The target is a lipoprotein from Flaviflexus.

Target sequence: MKRLIWLLAVGSLAACSSSETGGDAEACAQADEVVSQVREYRGIGMLTDEQANTATQWEFTLAEASVLATDHDLATTIRDLADASGNVAQHFDNEAAYATFEEIAGTLDSQCD

Starting nanobody, numbered sequentially along the chain: QVQLVETGGGLVQPGGSLRLSCAASGFAFGLFIMGWARQVPGKGLEWVSYIDTDGIPDYQDSVKGRFTISRDNAKSTVYLQMNSLKPEDTAVYYCATFVKLWSGELRMLSWGQGTQVTVSS

Here is the predicted structure of the unmutated complex.
């Protein structure tokens, strides 16, 4: 009886505000959003001028996300991902730059589980 | 949550000294370039000094030789020793984190509320 009431009360009232306190969870969410966009743009092939301008912001966005992380390994991975995204944005047709980015993105996936 | 809390500001006469401290929390302090920027009345925000992750400092020309930056990674704290203070050093001093972008550009990521330093007779 009390376990059901506890689960329902937590789920209905407090859950919305708890997302503001998870620095590592927020860092993961922001980094994943950038990773998704990099993959989307790579799949398109040729970028519009607007998309190319957006790509120039990936590095700073990931650097901002890295400051949110309190776990040292997570912060390091997102910092490395920021650098790799800057390389991809400058050298969009470079397979080696993208492969490096994807390797780091794989590490991020395992850390954000 | 990222927090940077500056202390040690105050009123001092020309030629005096102050030591600023910045207590940092909520992020992986040792992975970031740390430093100080200041807001001089009637001017924009300008960088003062930063110290990289290896402890190598750099200074704006106007404060070089008078100010010394240091960091203590174990305490997540940055210090700015300010000697030979001049009226033109009057400003709000902000502790900040920085990132070096692929382009070589240094950008501010986060900063504190600031501490007032006033140098006046």
């Amino acid at each position: 009886m009390k376990r059901l009431i506890w689960l329902l009360a937590v789920g209905s009232l407090a859950a919305c505000s708890s997302s503001e306190t998870g620095g590592d969870a927020e860092a993961c969410a922001q980094a994943d959003e950038v990773v998704s966009q990099v993959r989307e743009y790579r799949g398109i092939g040729m970028l519009t001028d607007e998309q190319a301008n957006t790509a120039t912001q990936w590095e700073f966005t990931l650097a901002e996300a890295s400051v949110l992380a309190t776990d040292h390994d997570l912060a390091t991975t997102i910092r490395d991902l920021a650098d790799a995204s800057g390389n991809v944005a400058q050298h969009f047709d470079n397979e080696a730059a993208y492969a490096t980015f994807e390797e780091i993105a794989g590490t991020l996936d395992s850390q954000c589980d | 949550q990222v927090q940077l809390v500056e202390t040690g500001g105050g009123l001092v006469q020309p030629g005096g000294s102050l030591r600023l401290s910045c207590a940092a929390s909520g992020f992986a302090f040792g992975l970031f370039i740390m430093g100080w920027a200041r807001q001089v009345p009637g001017k924009g925000l300008e960088w003062v000094s930063y110290i990289d992750t290896d402890g190598i400092p750099d200074y704006q020309d106007s404060v070089k030789g008078r100010f010394t930056i240091s960091r203590d990674n174990a305490k997540s704290t940055v210090y700015l020793q300010m000697n030979s203070l001049k009226p033109e050093d009057t400003a709000v001093y902000y502790c900040a984190t920085f990132v070096k972008l692929w382009s070589g550009e240094l950008r501010m990521l986060s900063w504190g509320q600031g501490t007032q330093v006033t140098v006046s007779s």

All structures and binding effects described here are computed, and none has been measured.

## Design 1: Phe32 and Met108

The starting nanobody, our first template, receives Phe32→Gly in CDR1 and Met108→Phe in CDR3. Phe32 rests against the target's Ser66, Val67 and Arg79, while Met108 only grazes the target's Phe60.

The pair is predicted to bind far more weakly, and no reliable complex emerges. Glycine removes an entire ring from the interface and loosens the backbone, which is a plausible cause, but the two swaps cannot be separated here.

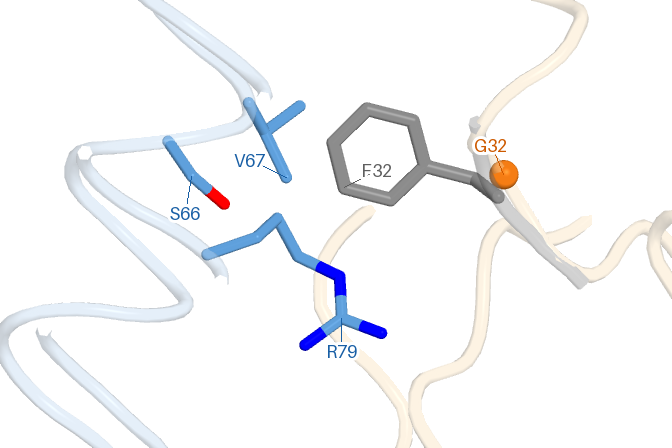
Phe32→Gly laid onto the template's pose, with the old side chain gray, the new residue orange and the target's Ser66, Val67 and Arg79 blue. The close-ups each come from a single predicted structure, whose polar contacts are dashed; the discussion ignores those that don't recur across predictions.

## Design 2: Val99 and Leu109

Val99→Asp and Leu109→Phe both change CDR3. Val99 touches the target's Phe60 and Ala63, and Leu109 covers that same helical patch along with Glu64 and Val67.

The result is a large predicted loss, again without a trustworthy placement of the nanobody. Burying a charge against nonpolar residues is costly, and a rigid ring may not fit where leucine did. Either could be responsible.

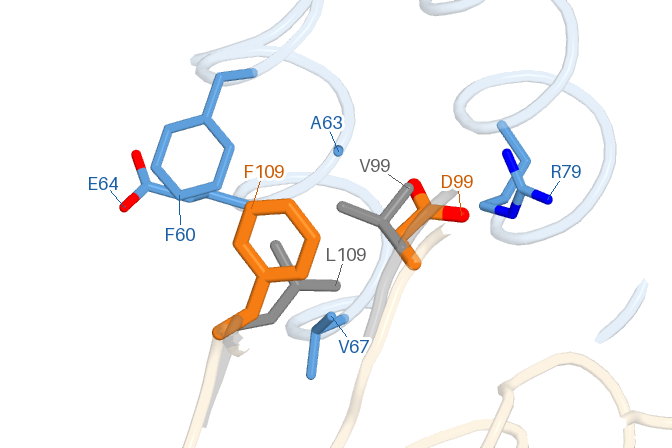
Val99→Asp and Leu109→Phe laid onto the template's pose near the target's Phe60, Ala63, Glu64 and Val67.

## Design 3: Phe27

Phe27→Ser replaces a CDR1 ring that leans on the target's Val67.

Predicted binding is weaker. Ser27 forms a hydrogen bond to the backbone of the target's Thr70, but the nanobody shifts, and its Phe32 loses contact with Ser66 and Arg79. The ring probably helps seat CDR1 in a way that the new bond cannot.

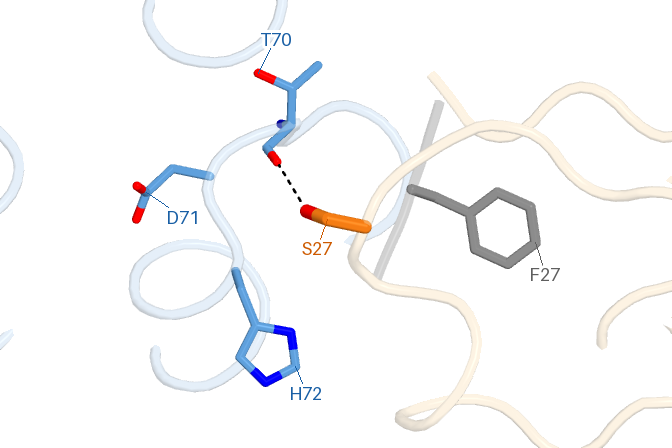
Phe27→Ser near the target's Thr70, Asp71 and His72, with the old binder laid onto the new pose.

## Design 4: Gly30

Gly30→Asp adds a side chain at a CDR1 position that has no consistent contact with the target.

This design is expected to be a stronger binder and becomes the template. Asp30 forms a hydrogen bond with the target's His72. A carboxylate is a good partner for histidine, and the likely advantage is that it adds an interaction without giving up an existing one.

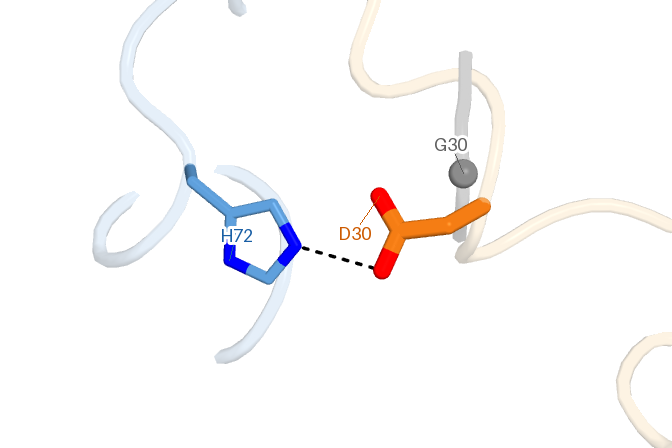
Gly30→Asp beside the target's His72.

## Design 5: Arg107

Arg107→Lys exchanges one long, positive side chain for another in CDR3, where the arginine lies against the target's Phe60.

The swap is predicted to be neutral and is not kept. Lys107 holds the same contact, and the binder's Trp102 touches the target's Gln90. Arginine's guanidinium group appears dispensable when a similar flexible chain can meet the ring.

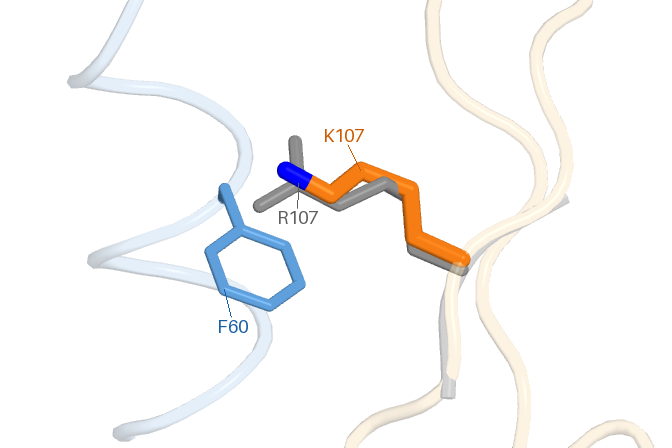
Arg107→Lys next to the target's Phe60.

## Design 6: Leu31

Leu31→Gln alters a CDR1 residue nestled against His72, Ala75 and Thr76 on a target helix.

The design is predicted to bind much more weakly. Gln31 makes a hydrogen bond to Thr76 but loses leucine's close nonpolar contacts. The site seems to value a compact hydrophobic shape over a polar partner.

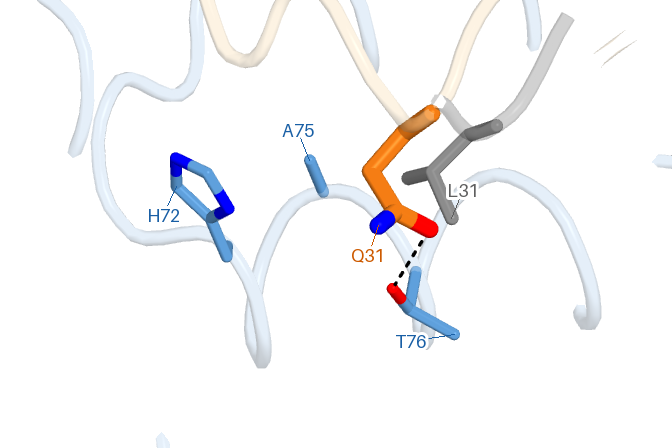
Leu31→Gln among the target's His72, Ala75 and Thr76.

## Design 7: Phe27 and Met108

Phe27→Ala removes the ring that meets the target's Val67, and Met108→Trp enlarges a residue at the fringe of the target's Phe60.

Together they are predicted to be deleterious. Ala27 touches the target's Thr70 instead of Val67, and Trp108 still only skims Phe60. The binder's Leu31 also loses His72, and its Leu109 loses Val67. This agrees with Design 3 on the value of Phe27, although the tryptophan may contribute.

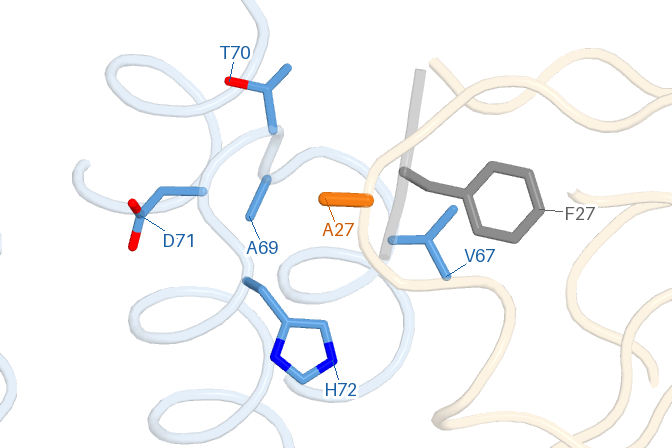
Phe27→Ala near the target's Val67, Thr70 and His72.

## Design 8: Phe32

Phe32→Gln puts a flexible amide in place of the ring spanning the target's Ser66, Val67 and Arg79.

A weaker binder is expected. Gln32 stays near those residues but hardly engages them. A broad, flat ring probably fills the space between them better than a slim polar chain can.

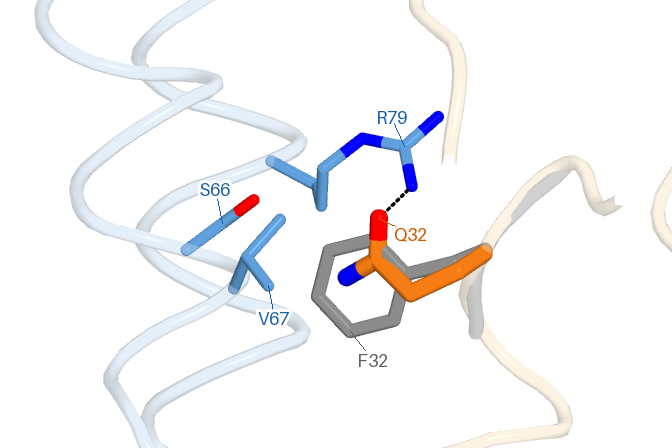
Phe32→Gln near the target's Ser66, Val67 and Arg79, with the old binder laid onto the new pose.

## Design 9: Leu31

Leu31→Arg brings a long, charged side chain to the spot where leucine meets the target's His72, Ala75 and Thr76.

The predicted loss is large. Arg31 still touches His72 and Thr76, and hydrogen-bonds to the latter, but the Ala75 contact disappears and the binder's Phe32 lets go of Arg79. As with glutamine, a bond to Thr76 apparently cannot make up for leucine's fit.

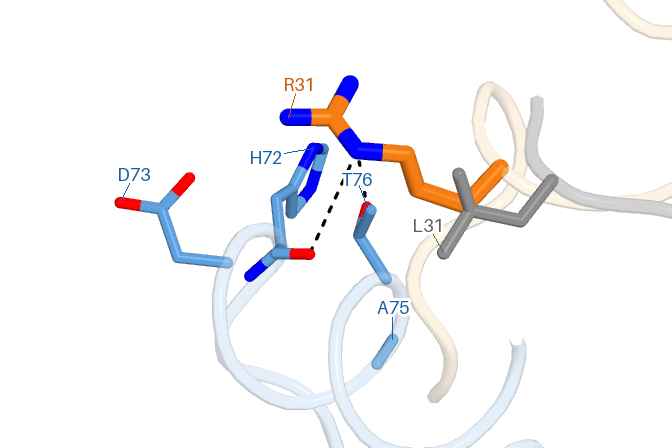
Leu31→Arg beside the target's His72, Ala75 and Thr76.

## Design 10: Trp102

Trp102→Phe shrinks an aromatic residue in CDR3. In the template, its backbone hydrogen-bonds to the target's Glu59 and its ring lies over Gly86 and Asn87.

Predicted binding is essentially unchanged, so the template stands. Phe102 preserves these interactions and also reaches the target's Gln90 and His91. Tryptophan's larger ring system does not seem necessary, and a longer list of neighbors need not mean a better design.

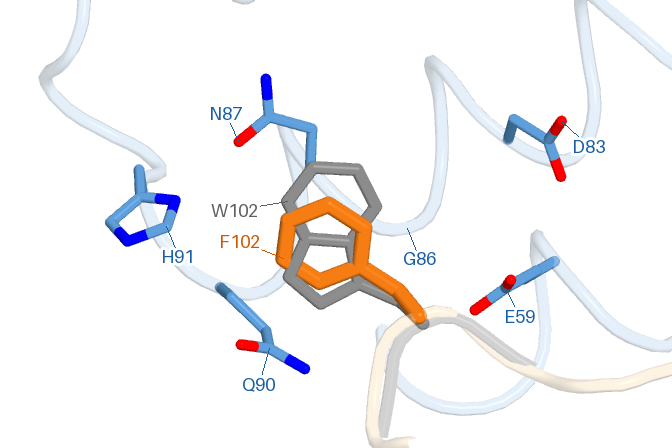
Trp102→Phe near the target's Glu59, Gly86, Asn87, Gln90 and His91.

## Design 11: Leu31 and Phe32

Leu31→Tyr and Phe32→Trp enlarge adjacent CDR1 residues. The leucine contacts the target's His72, Ala75 and Thr76, and the phenylalanine contacts Ser66, Val67 and Arg79.

This design is expected to be a far weaker binder, and its position on the target is uncertain. Crowding is a reasonable guess, though the pair does not reveal which swap matters.

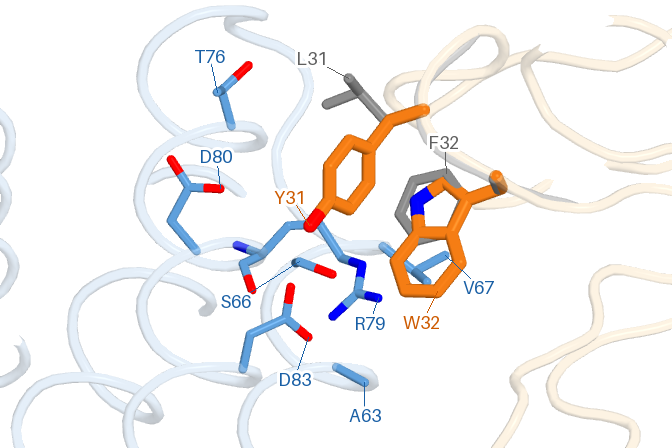
Leu31→Tyr and Phe32→Trp laid onto the template's pose near the target's Ser66, Val67, Thr76 and Arg79.

## Design 12: Leu31

Leu31→Tyr now appears alone, replacing the leucine that sits against the target's His72, Ala75 and Thr76.

The swap is predicted to be strongly deleterious. Tyr31 keeps His72 and makes a backbone hydrogen bond to the target's Arg79, but it loses Ala75 and Thr76, while the binder's Phe32 loses Arg79. Tyrosine alone could therefore account for Design 11. Glutamine, arginine and tyrosine are all longer and more polar than leucine, which suggests a snug nonpolar site.

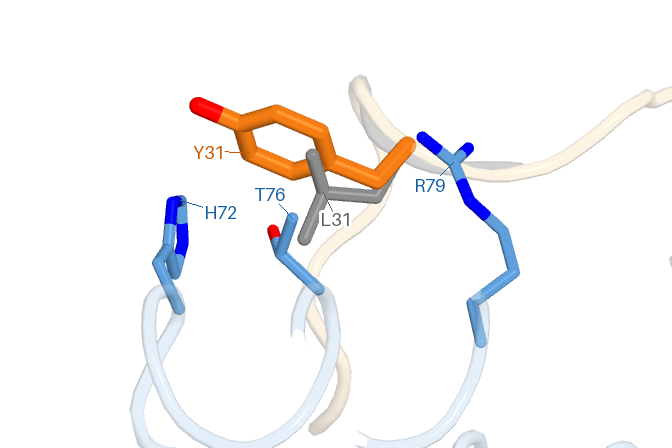
Leu31→Tyr near the target's His72, Thr76 and Arg79, with the old binder laid onto the new pose.

## Design 13: Leu101 and Trp102

Leu101→Phe and Trp102→Phe change neighbors in CDR3. Leu101 rests on the target's Glu59 and Phe60, and Trp102 meets Gly86 and Asn87 while its backbone bonds to Glu59.

The combination is predicted to bind more weakly. Both new rings keep the old contacts, and Phe102 adds Gln90 and His91. However, the binder's Val99 loses Phe60, and its Leu109 loses Glu64 and Val67. Since Trp102→Phe alone is predicted to be neutral, suspicion falls on position 101.

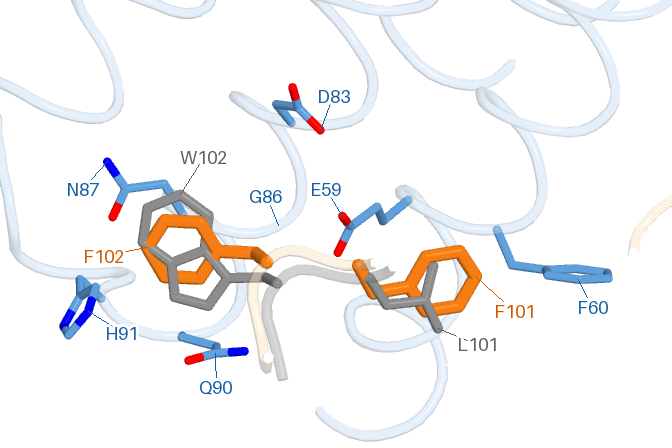
Leu101→Phe and Trp102→Phe near the target's Glu59, Phe60, Gly86 and Asn87.

## Design 14: Ala28

Ala28→Gln lengthens a CDR1 residue that only brushes the target's Ala69, His72 and Ala75.

There is no clear predicted gain or loss, and the alanine stays. Gln28 hydrogen-bonds to the backbone of the target's Thr70 and lies along Thr70, Asp71, His72 and Ala75. These contacts do not explain the flat result, though immobilizing a flexible chain and stripping away its water may offset them.

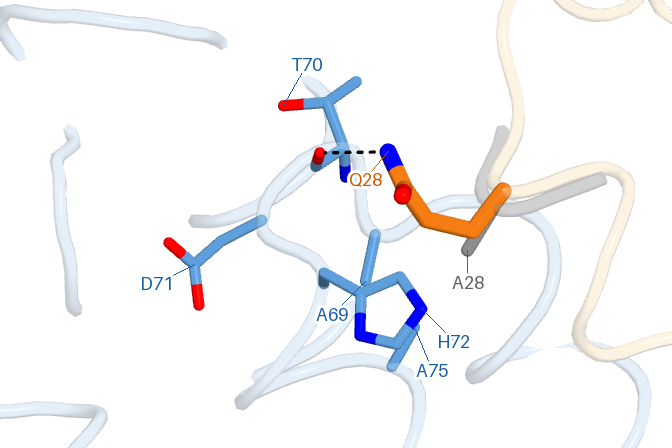
Ala28→Gln beside the target's Thr70, Asp71, His72 and Ala75.

## Design 15: Leu101

Leu101→Phe is made on its own, at the CDR3 position touching the target's Glu59 and Phe60.

Predicted binding is weaker. Phe101 retains both partners, but the binder's Leu109 again comes away from the target's Glu64 and Val67. The bulkier ring probably changes how the loop sits on the helix, so a swap can preserve its own contacts while disturbing others.

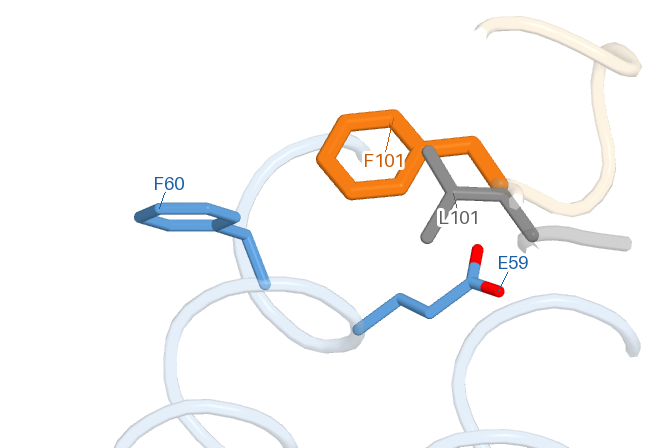
Leu101→Phe against the target's Glu59 and Phe60.

## Design 16: Trp102

Trp102→Arg replaces the ring over the target's Gly86 and Asn87 with a positive side chain, at the position whose backbone bonds to Glu59.

This design is predicted to bind more tightly and becomes the template, with Asp30 retained. Arg102 keeps those interactions, forms a salt bridge with the target's Asp83, and hydrogen-bonds to Asn87 and Gln90. Arginine probably suits this acidic, polar surface because it can lie along the helix as the rings do while also pairing with its polar groups.

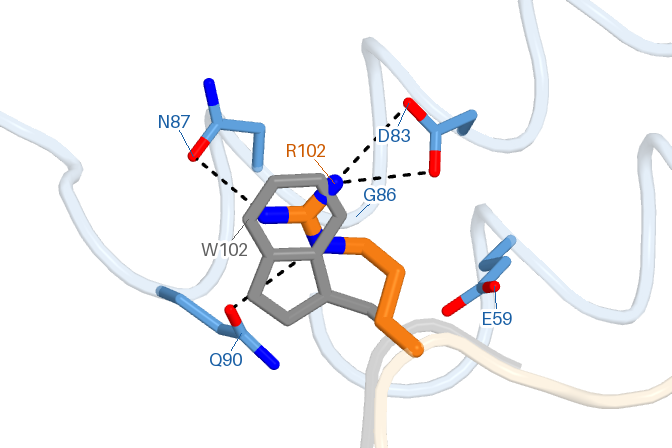
Trp102→Arg among the target's Glu59, Asp83, Gly86, Asn87 and Gln90.

## Design 17: Asp58 and Lys100

Asp58→Asn in CDR2 and Lys100→Leu in CDR3 each remove a charge. Neither original residue has a lasting contact with the target.

The pair brings a predicted gain, and both swaps enter the template. Asn58 remains away from the target, Leu100 only just reaches the target's Glu59, and the binder's Arg102 settles against Gln90. These small changes do not clearly explain the outcome. An effect on loop shape is possible, but neither swap can be credited individually.

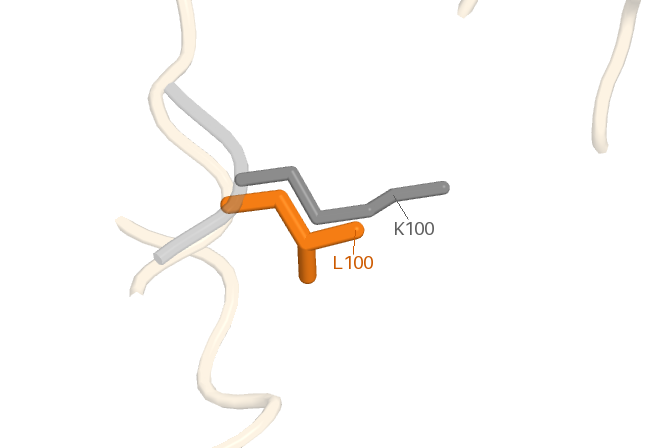
Lys100→Leu, with no target residue close enough to be drawn.

## Design 18: Leu109

Leu109→Ile moves the branch point of a CDR3 side chain that covers the target's Phe60, Ala63, Glu64 and Val67.

The swap is predicted to be neutral, and leucine is retained. Ile109 gives up Phe60 but holds the rest of the patch. A similarly sized aliphatic residue appears to serve about equally well.

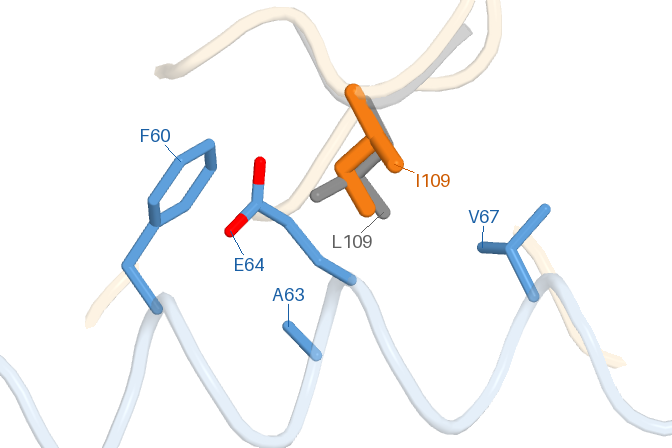
Leu109→Ile near the target's Phe60, Ala63, Glu64 and Val67.

## Design 19: Arg107

Arg107→Tyr places an uncharged ring where the arginine lies against the target's Phe60.

Predicted binding is much weaker, and the swap is dropped. Tyr107 touches the target's Phe60, Leu7 and Ala9 and hydrogen-bonds to Glu64, but the pose shifts. Other binder residues meet Leu4 and Ile5 near the target's N-terminus, while the binder's Val99 loses Phe60 and Ala63 and its Leu31 loses Thr76. Unlike lysine, the rigid ring seems incompatible with the original seating, and the new contacts do not compensate.

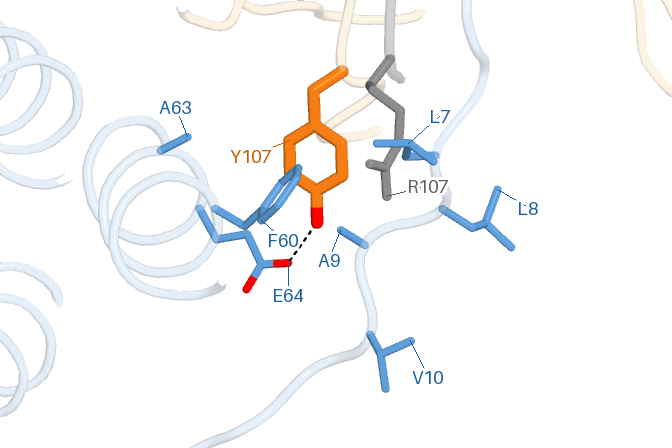
Arg107→Tyr near the target's Leu7, Ala9, Phe60 and Glu64, with the old binder laid onto the new pose.

## What the target wants

The best overall is Design 17, which carries Gly30→Asp, Asp58→Asn, Lys100→Leu and Trp102→Arg. It has a confidently modelled interface and is predicted to bind far more tightly than the starting nanobody.

Final sequence: QVQLVETGGGLVQPGGSLRLSCAASGFAFDLFIMGWARQVPGKGLEWVSYIDTDGIPNYQDSVKGRFTISRDNAKSTVYLQMNSLKPEDTAVYYCATFVLLRSGELRMLSWGQGTQVTVSS

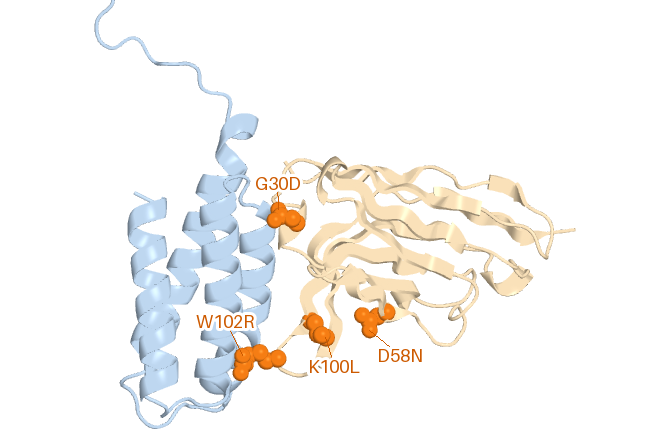
The final complex, with the target pale blue, the binder pale orange and the side chains that differ from the start as orange spheres.

The predictions favor keeping a closely fitted hydrophobic core. In CDR1, that means phenylalanine at binder positions 27 and 32 around the target's Val67, and leucine at 31 against His72, Ala75 and Thr76. In CDR3, Val99, Leu101 and Leu109 cover the target helix from Glu59 to Val67, with isoleucine acceptable at 109. Position 107 suits a long, flexible, positive residue, either arginine or lysine, beside the target's Phe60.

Around this core, the predictions favor charged residues with specific partners: the binder's Asp30 for the target's His72, and its Arg102 for Asp83, Asn87 and Gln90. Asn58 and Leu100 are supported only as a pair.

They argue against small or polar replacements for the CDR1 phenylalanines, longer polar residues at 31, and aromatic rings at 101 or 107. Combining aspartate at 99 with phenylalanine at 109 is also disfavored. On this target, a new hydrogen bond is not expected to repay the loss of well-fitted nonpolar contacts.